Interviewer: The target is a type II toxin-antitoxin system RelE/ParE family toxin: MRTIVFTPDAHDDIDTAHHWYEQRRAGLGATFESAIEAALAQVQRAPERLPLTVEPFRRVAVRRFPHHIYYRFDAQRIVVLLVFRTAQDPAKALGRLSAH

The starting nanobody, numbered sequentially along its chain, is: QVQLVESGGGLVQTGGSLRLSCAASGRPISDYAMGWFRQAPGKEREFVSSITRSDGDTFYANSVKGRFTISRDNAKNTVYLQMNSLKAEDTAVYYCAAVRLLSFQLDHEEVFVYWGQGTQVTVSS

The two are predicted to dock like this:
């Protein structure tokens, strides 16, 4: 089982989204984080099966929430790079990924 | 985001006790898993203890199990490390760390995103 680690960017993305969802409805931030965990469990099972965005970066959808998780992996680790809101311009995700 | 400040370190005799505190600001610690790590001079930083964010499940390095107790007080936004039966090998700088997600692999320092500045614990004979 690979170790899952988060970049500061990815952690900030989750923190910001959690806060935003909690402002809309109490408990929605917790529901969002549970959906993140479920998506990461999917990545853990078969990280190579999810779509490439641009080598080596892949993405997974967060069910019921308008977010994608962008990650890369090797034999030991899954590195979560971004948790990006899908309504935003995809070019912004690519720009942020290029810093990684 | 969350800011962490350790306190409670100092000089103590072998067999003595200390309680370290990690005061958090900016965010409630109820949103975070928390950990304690330590680094002795010339050594790599090593895991001491961690606590999950929601259920409060705790984990300990074998070298401290039975002697150290991690706890959290969400109302005070503070995590504690109660250290009993202290030994010379416990001498180190102790760091508090936090991560928002994932209650797994909390004995791996690379999992933690936010870190305090550290507090010195010196155990003398």
């Amino acid at each position: 089982m690979r170790t899952i680690v988060f970049t500061p960017d990815a952690h900030d993305d989750i923190d910001t989204a959690h806060h935003w969802y909690e402002q809309r409805r109490a408990g929605l931030g917790a529901t969002f984080e549970s959906a993140i965990e479920a998506a990461l469990a999917q990545v853990q099972r078969a990280p190579e099966r999810l779509p490439l965005t641009v080598e080596p970066f892949r993405r997974v959808a967060v069910r019921r929430f308008p977010h994608h998780i962008y990650y890369r992996f090797d034999a030991q680790r899954i590195v979560v790079l971004l948790v990006f809101r899908t309504a935003q311009d995809p070019a912004k995700a690519l720009g942020r990924l290029s810093a990684h | 985001q969350v800011q962490l400040v350790e306190s409670g370190g100092g000089l103590v005799q072998t067999g003595g006790s200390l309680r370290l505190s990690c005061a958090a600001s900016g965010r409630p610690i109820s949103d975070y898993a928390m950990g304690w790590f330590r680094q002795a001079p010339g050594k790599e930083r090593e895991f001491v203890s961690s606590i999950t964010r929601s259920d409060g499940d705790t984990f300990y390095a074998n070298s401290v199990k039975g002697r150290f107790t991690i706890s959290r007080d969400n109302a005070k936004n503070t995590v504690y490390l109660q250290m009993n039966s202290l030994k010379a090998e416990d001498t180190a700088v102790y760091y508090c760390a936090a991560v928002r997600l994932l209650s797994f692999q909390l004995d791996h320092e690379e999992v933690f995103v936010y870190w305090g500045q550290g507090t010195q614990v010196t155990v003398s004979s």

Designer: Every structure and binding outcome here is a computer prediction, with nothing measured at the bench.

Interviewer: With L to H at position 101 and E to Y at position 110, both in CDR3, does the binder hold the target more firmly?

Designer: No, less firmly in the prediction. Neither this design nor the start settles into a reliable pose, so contacts can't tell us why.

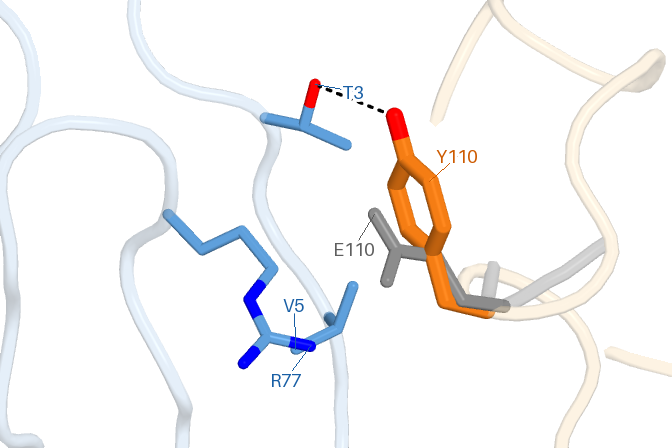
E to Y at binder position 110 near target T3, V5 and R77, with the old side chain gray, the new one orange and target residues blue. Each close-up shows one of several predicted models, with close polar atoms joined by dashes; the text goes by what most predictions agree on, which may be fewer bonds.

Interviewer: Does Y to F at position 32, in CDR1, loosen its grip?

Designer: No, the predicted grip stays about the same. The ring loses its hydroxyl, the pose remains uncertain, and the start stays the current lead.

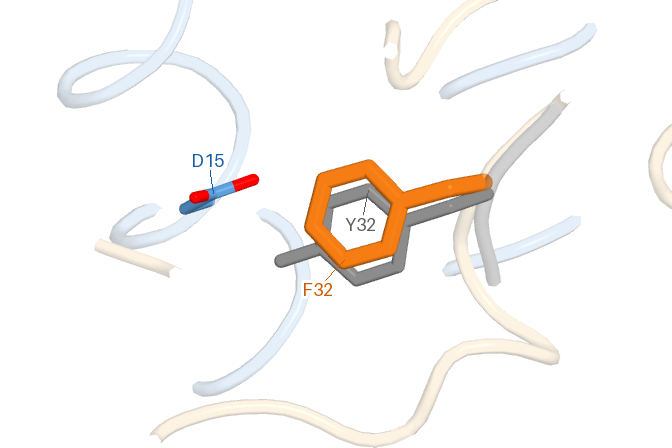
Y to F at position 32, with target D15.

Interviewer: What comes of R to F at position 53, in CDR2, with V to F at position 111, in CDR3?

Designer: A reduction in predicted binding. The added aromatic rings still give no dependable pose, and their effects can't be separated.

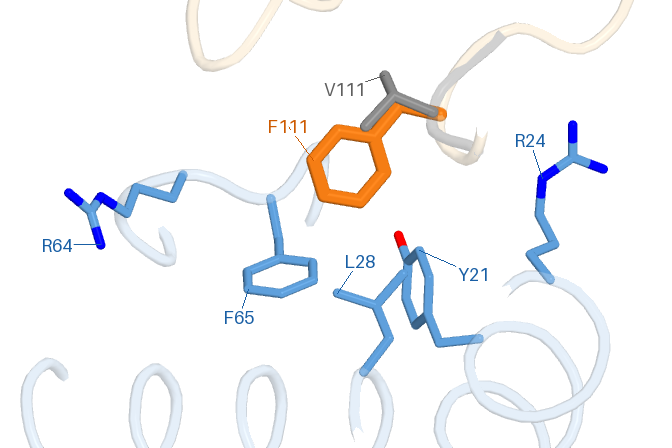
V to F at position 111, with the old binder laid onto the new pose and target Y21, R24, L28, R64 and F65.

Interviewer: Is the design with R to K at position 53 and L to I at position 101 stronger than the current lead?

Designer: Yes, it's predicted to be stronger and becomes the current lead. A credible pose appears: binder K53 forms a salt bridge with target E33, while binder I101 nestles against target F6, I14 and E33. Charge pairing and hydrophobic packing plausibly help, though neither mutation can take the credit alone.

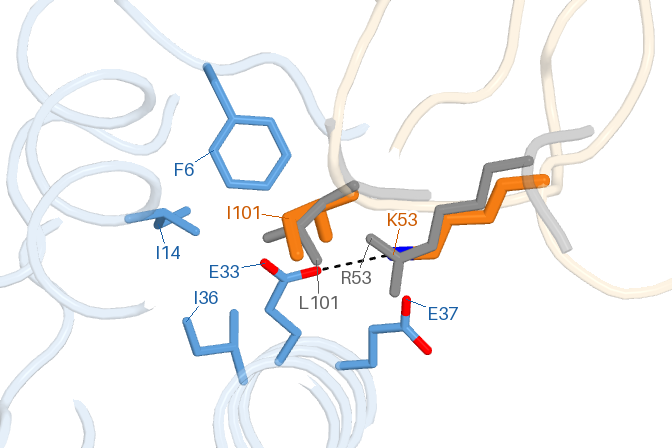
L to I at position 101 and R to K at position 53, with target F6, I14, E33, I36 and E37.

Interviewer: Does V to S at position 99, in CDR3, make the hold firmer?

Designer: No, the modelled hold is weaker. The valine only grazes target H11, yet with serine the pose becomes unreliable. Perhaps its branched, nonpolar side chain helps shape the loop.

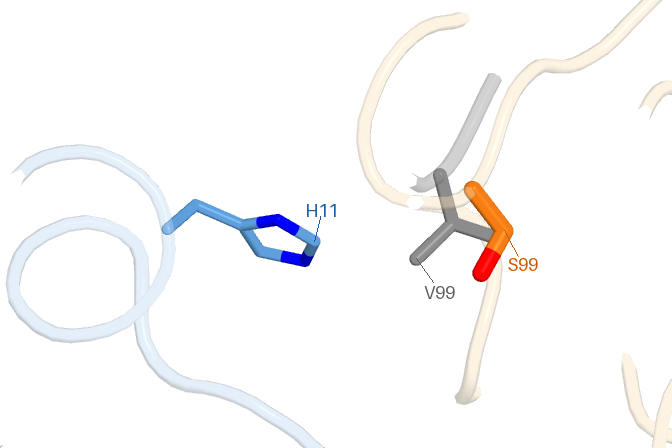
V to S at position 99, with target H11.

Interviewer: Would K to Y at position 53, with V to I at position 111, cost it grip?

Designer: Yes, the predicted grip loosens greatly, and the pose is no longer trustworthy. Tyrosine can't replace the lysine's salt bridge to target E33. Isoleucine also adds bulk where valine just brushes target T3, I4 and V5, so either mutation could be responsible.

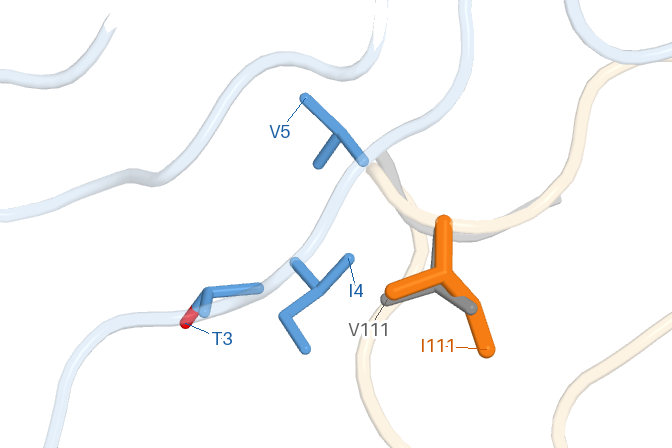
V to I at position 111, with target T3, I4 and V5.

Interviewer: What's the outcome of H to K at position 108, in CDR3?

Designer: A predicted improvement, making this the current lead. Histidine hardly reaches target T3, whereas the longer, flexible lysine lies against it and forms a hydrogen bond. Binder I101 also gains packing against target I36 and E37, suggesting the whole loop sits better.

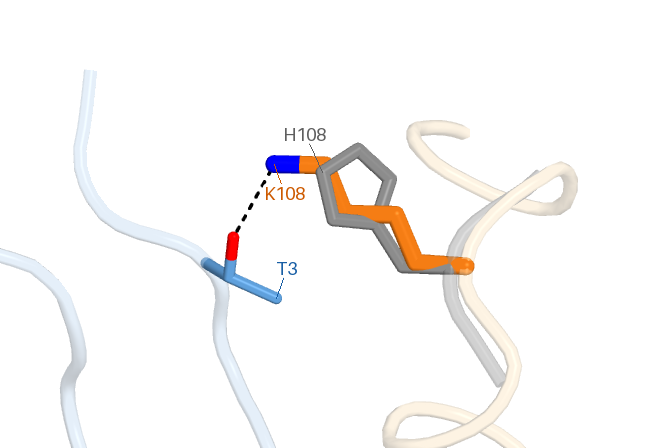
H to K at position 108, with target T3.

Interviewer: Does L to F at position 102, also in CDR3, give a stronger binder?

Designer: No, a weaker one by prediction. Leucine rests on target I4 and F6, but phenylalanine leaves them for target E37. Binder I101 loses its packing on E37, and binder E110 its packing on target T3. Although binder Q105 gains a hydrogen bond to T3, the rigid ring seems a poor fit for this hydrophobic patch.

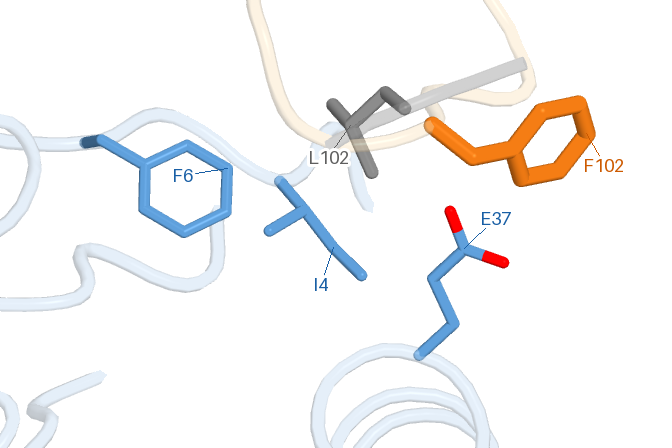
L to F at position 102, with target I4, F6 and E37.

Interviewer: With Y to K at position 32 and E to D at position 110, is the hold any firmer?

Designer: No, it's predicted to be far weaker, with no convincing pose. In the current lead, binder Y32 skims target H11 and D15, and binder E110 lies against target T3 and V5. Aspartate may be too short, or losing the ring may unsettle CDR1; this pair can't tell us which.

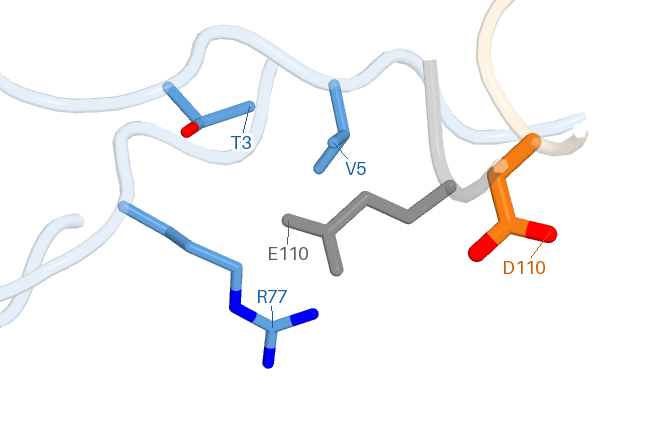
E to D at position 110, with target T3, V5 and R77.

Interviewer: Does the binder lose grip with Q to T at position 105, in CDR3?

Designer: Yes, its computed grip loosens. Glutamine packs against target T3, which the shorter threonine scarcely reaches, and binder I101 loses its packing on target E37. Length appears to matter here.

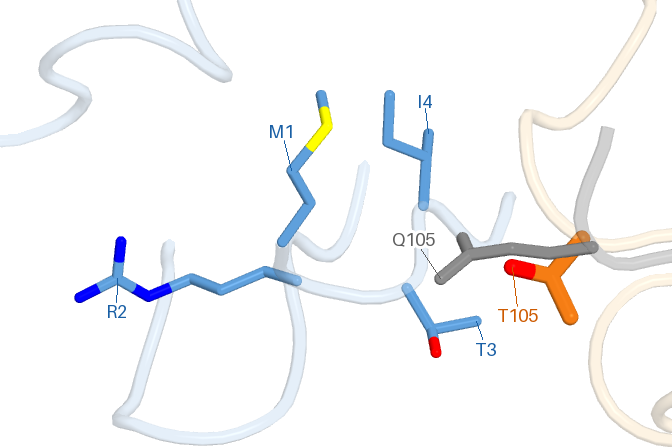
Q to T at position 105, with target M1, R2, T3 and I4.

Interviewer: What happens with K to R at position 53 and I to L at position 101, restoring the starting residues?

Designer: Predicted binding drops. Arginine still pairs with target E33, and leucine keeps target F6, I14, E33 and I36, but misses E37. Binder R100 also slips off target I14. Side-chain shape seems to count even when the chemistry is similar, though the two mutations remain entangled.

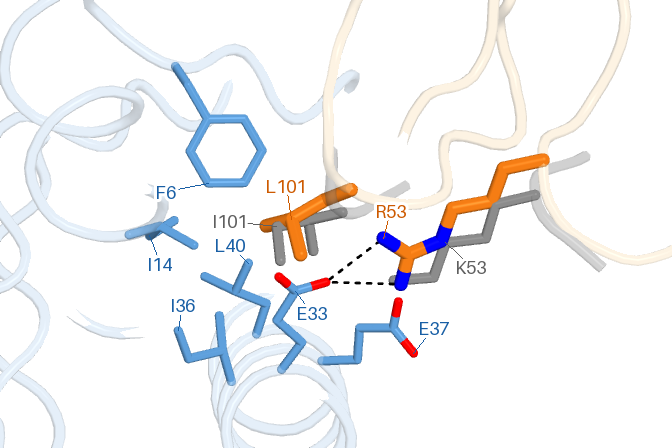
I to L at position 101 and K to R at position 53, with target F6, I14, E33, I36, E37 and L40.

Interviewer: Is I to F at position 101, on its own, stronger than the current lead?

Designer: No, it's predicted to be weaker. Phenylalanine touches the same target residues as isoleucine, but neighboring binder R100 loses its packing on target I14. The larger ring may crowd it.

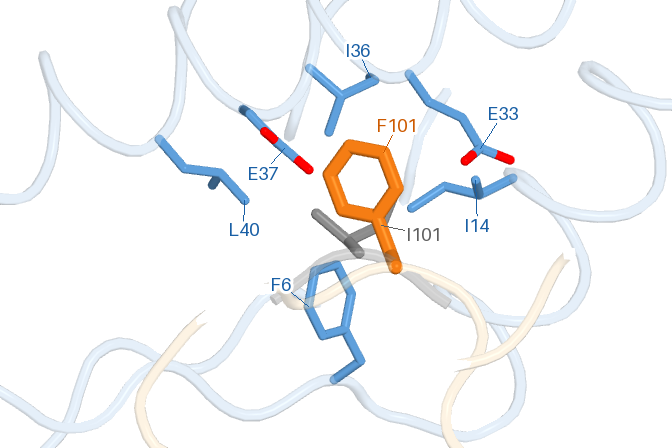
I to F at position 101, with target F6, I14, E33, I36, E37 and L40.

Interviewer: Does L to Y at position 102 hold the target more firmly?

Designer: No, less firmly in the model. Tyrosine gives up target I4 and F6 and finds no lasting partner. Binder Q105 again gains a hydrogen bond to target T3, but binder R100 and I101 lose packing on target I14 and E37, respectively. Both aromatic replacements suggest that leucine's shape suits this spot better.

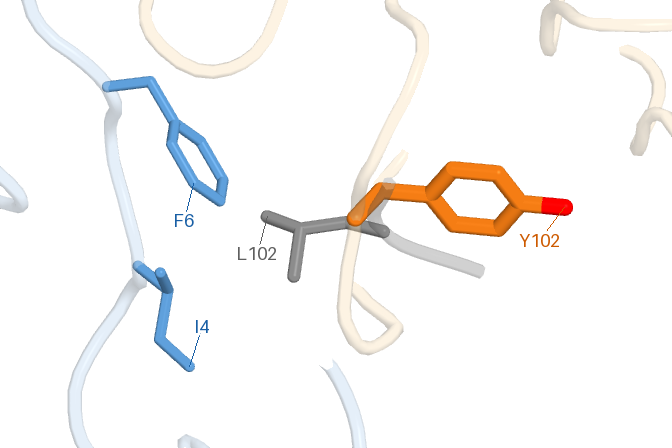
L to Y at position 102, with target I4 and F6.

Interviewer: Would Y to R at position 114, at the end of CDR3, loosen the grip?

Designer: No, the predicted grip tightens greatly, and this becomes the current lead. The contacts don't explain it. Tyrosine packs against target H11 and hydrogen-bonds to target D12, while arginine only brushes H11, and binder R100 loses packing on target E33. A positive charge near acidic target D12 and D15 might help, but that's conjecture.

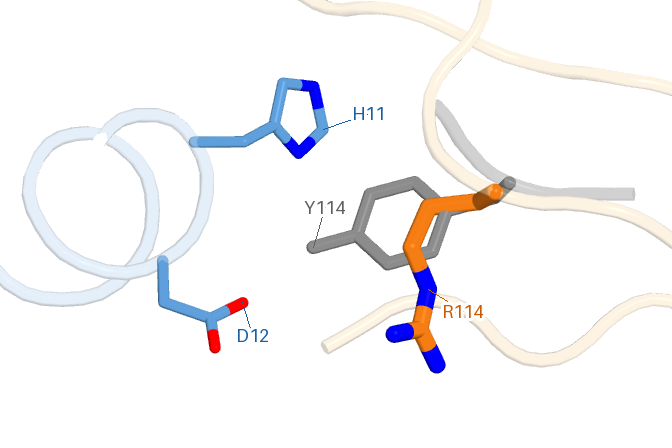
Y to R at position 114, with target H11 and D12.

Interviewer: What's the outcome of R to K at position 100, in CDR3?

Designer: A reduction in modelled binding. Both residues form salt bridges with target D15 and E33, a backbone hydrogen bond to H11 and a hydrogen bond to H18, with the same packing partners. The contacts leave the drop unexplained, though arginine's broad charged group may span the two acids better.

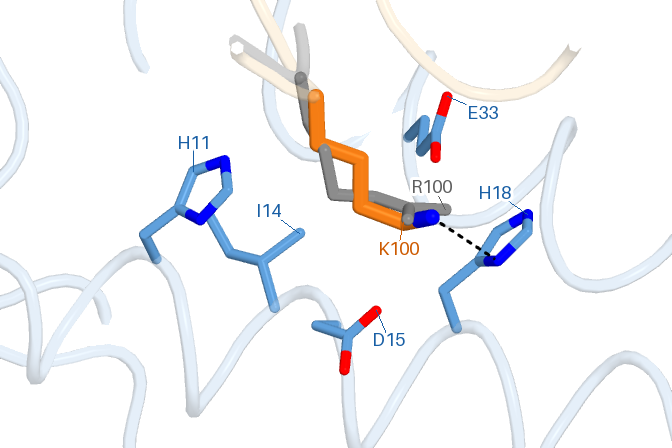
R to K at position 100, with target H11, I14, D15, H18 and E33.

Interviewer: Is the design with V to T at position 111 a stronger binder?

Designer: Yes, stronger by prediction, so it becomes the current lead. Valine grazes target T3, I4 and V5, while the similarly sized, polar threonine makes no persistent target contact. The benefit may be indirect: binder Q105 gains a hydrogen bond to the backbone of target I4, although binder R100 loses its bond to target H18.

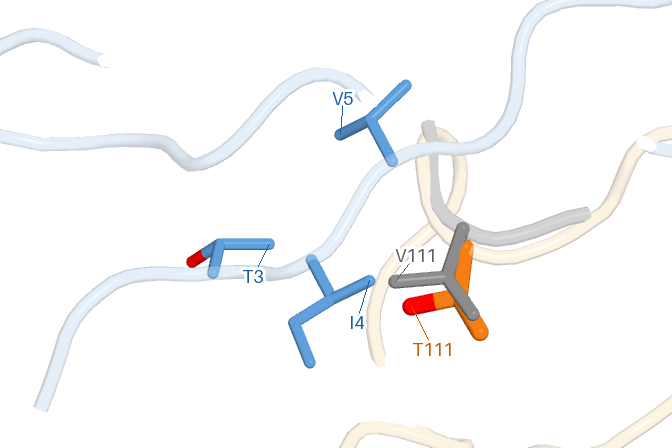
V to T at position 111, with target T3, I4 and V5.

Interviewer: Does R to H at position 100 make the hold firmer?

Designer: No, it's predicted to be far weaker. Histidine keeps the backbone bond to target H11 and adds packing on I14 and E33, but the salt bridges to D15 and E33 become ordinary hydrogen bonds. Binder D31 gains contact with target H18, while binder V99 and L102 lose target F6 and I4, respectively. A short, mostly neutral side chain probably serves those acids poorly.

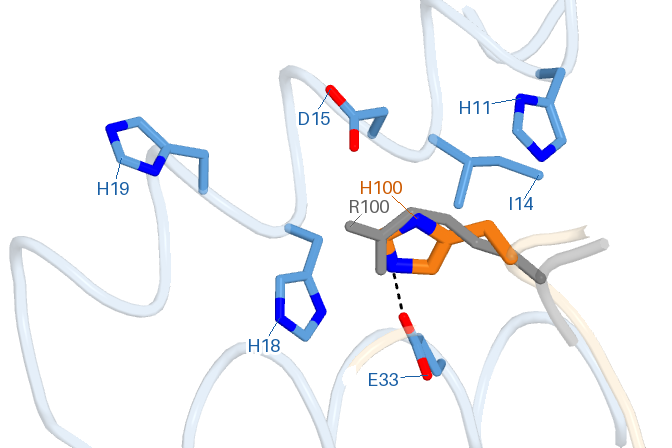
R to H at position 100, with target H11, I14, D15, H18, H19 and E33.

Interviewer: Which design comes out best overall?

Designer: The one carrying K53, I101, K108, T111 and R114. It has a confidently modelled interface and is predicted to bind far better than the start: QVQLVESGGGLVQTGGSLRLSCAASGRPISDYAMGWFRQAPGKEREFVSSITKSDGDTFYANSVKGRFTISRDNAKNTVYLQMNSLKAEDTAVYYCAAVRILSFQLDKEETFVRWGQGTQVTVSS

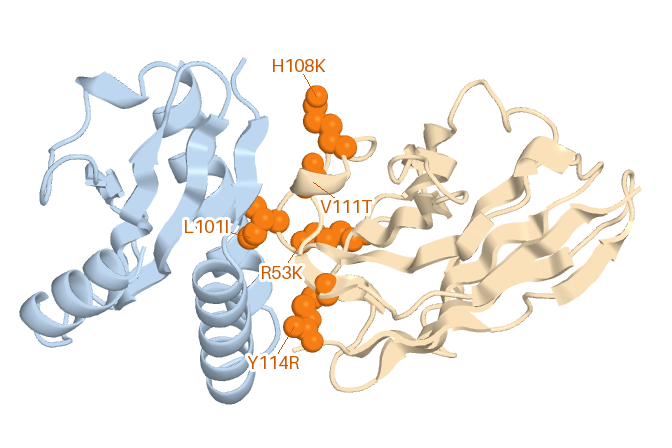
The whole final complex, with the target pale blue, the binder pale orange and side chains that differ from the start as orange spheres.

Interviewer: So what does this target want from a binder?

Designer: The predictions favor positive charge facing its acidic helix residues. Binder R100 bridges target D15 and E33, with K53 also pairing with E33 and R27 with D15. Binder Q1 adds hydrogen bonds to target H11 and D12.

Next to that, they favor aliphatic side chains: binder I101 against target F6, I14 and I36, L102 against I4 and F6, and V99 against F6. Along the target's first strand, long polar residues fit, with binder Q105 bonding to the I4 backbone and E110 lying over T3 and V5 while pairing with target R77. Binder K108, T111 and R114 are favored too, though none is a main contact in the final model.

The things to avoid, by these predictions, are aromatic rings at binder positions 101 and 102, serine at 99, a shortened side chain at 105, and lysine or especially histidine in place of R100.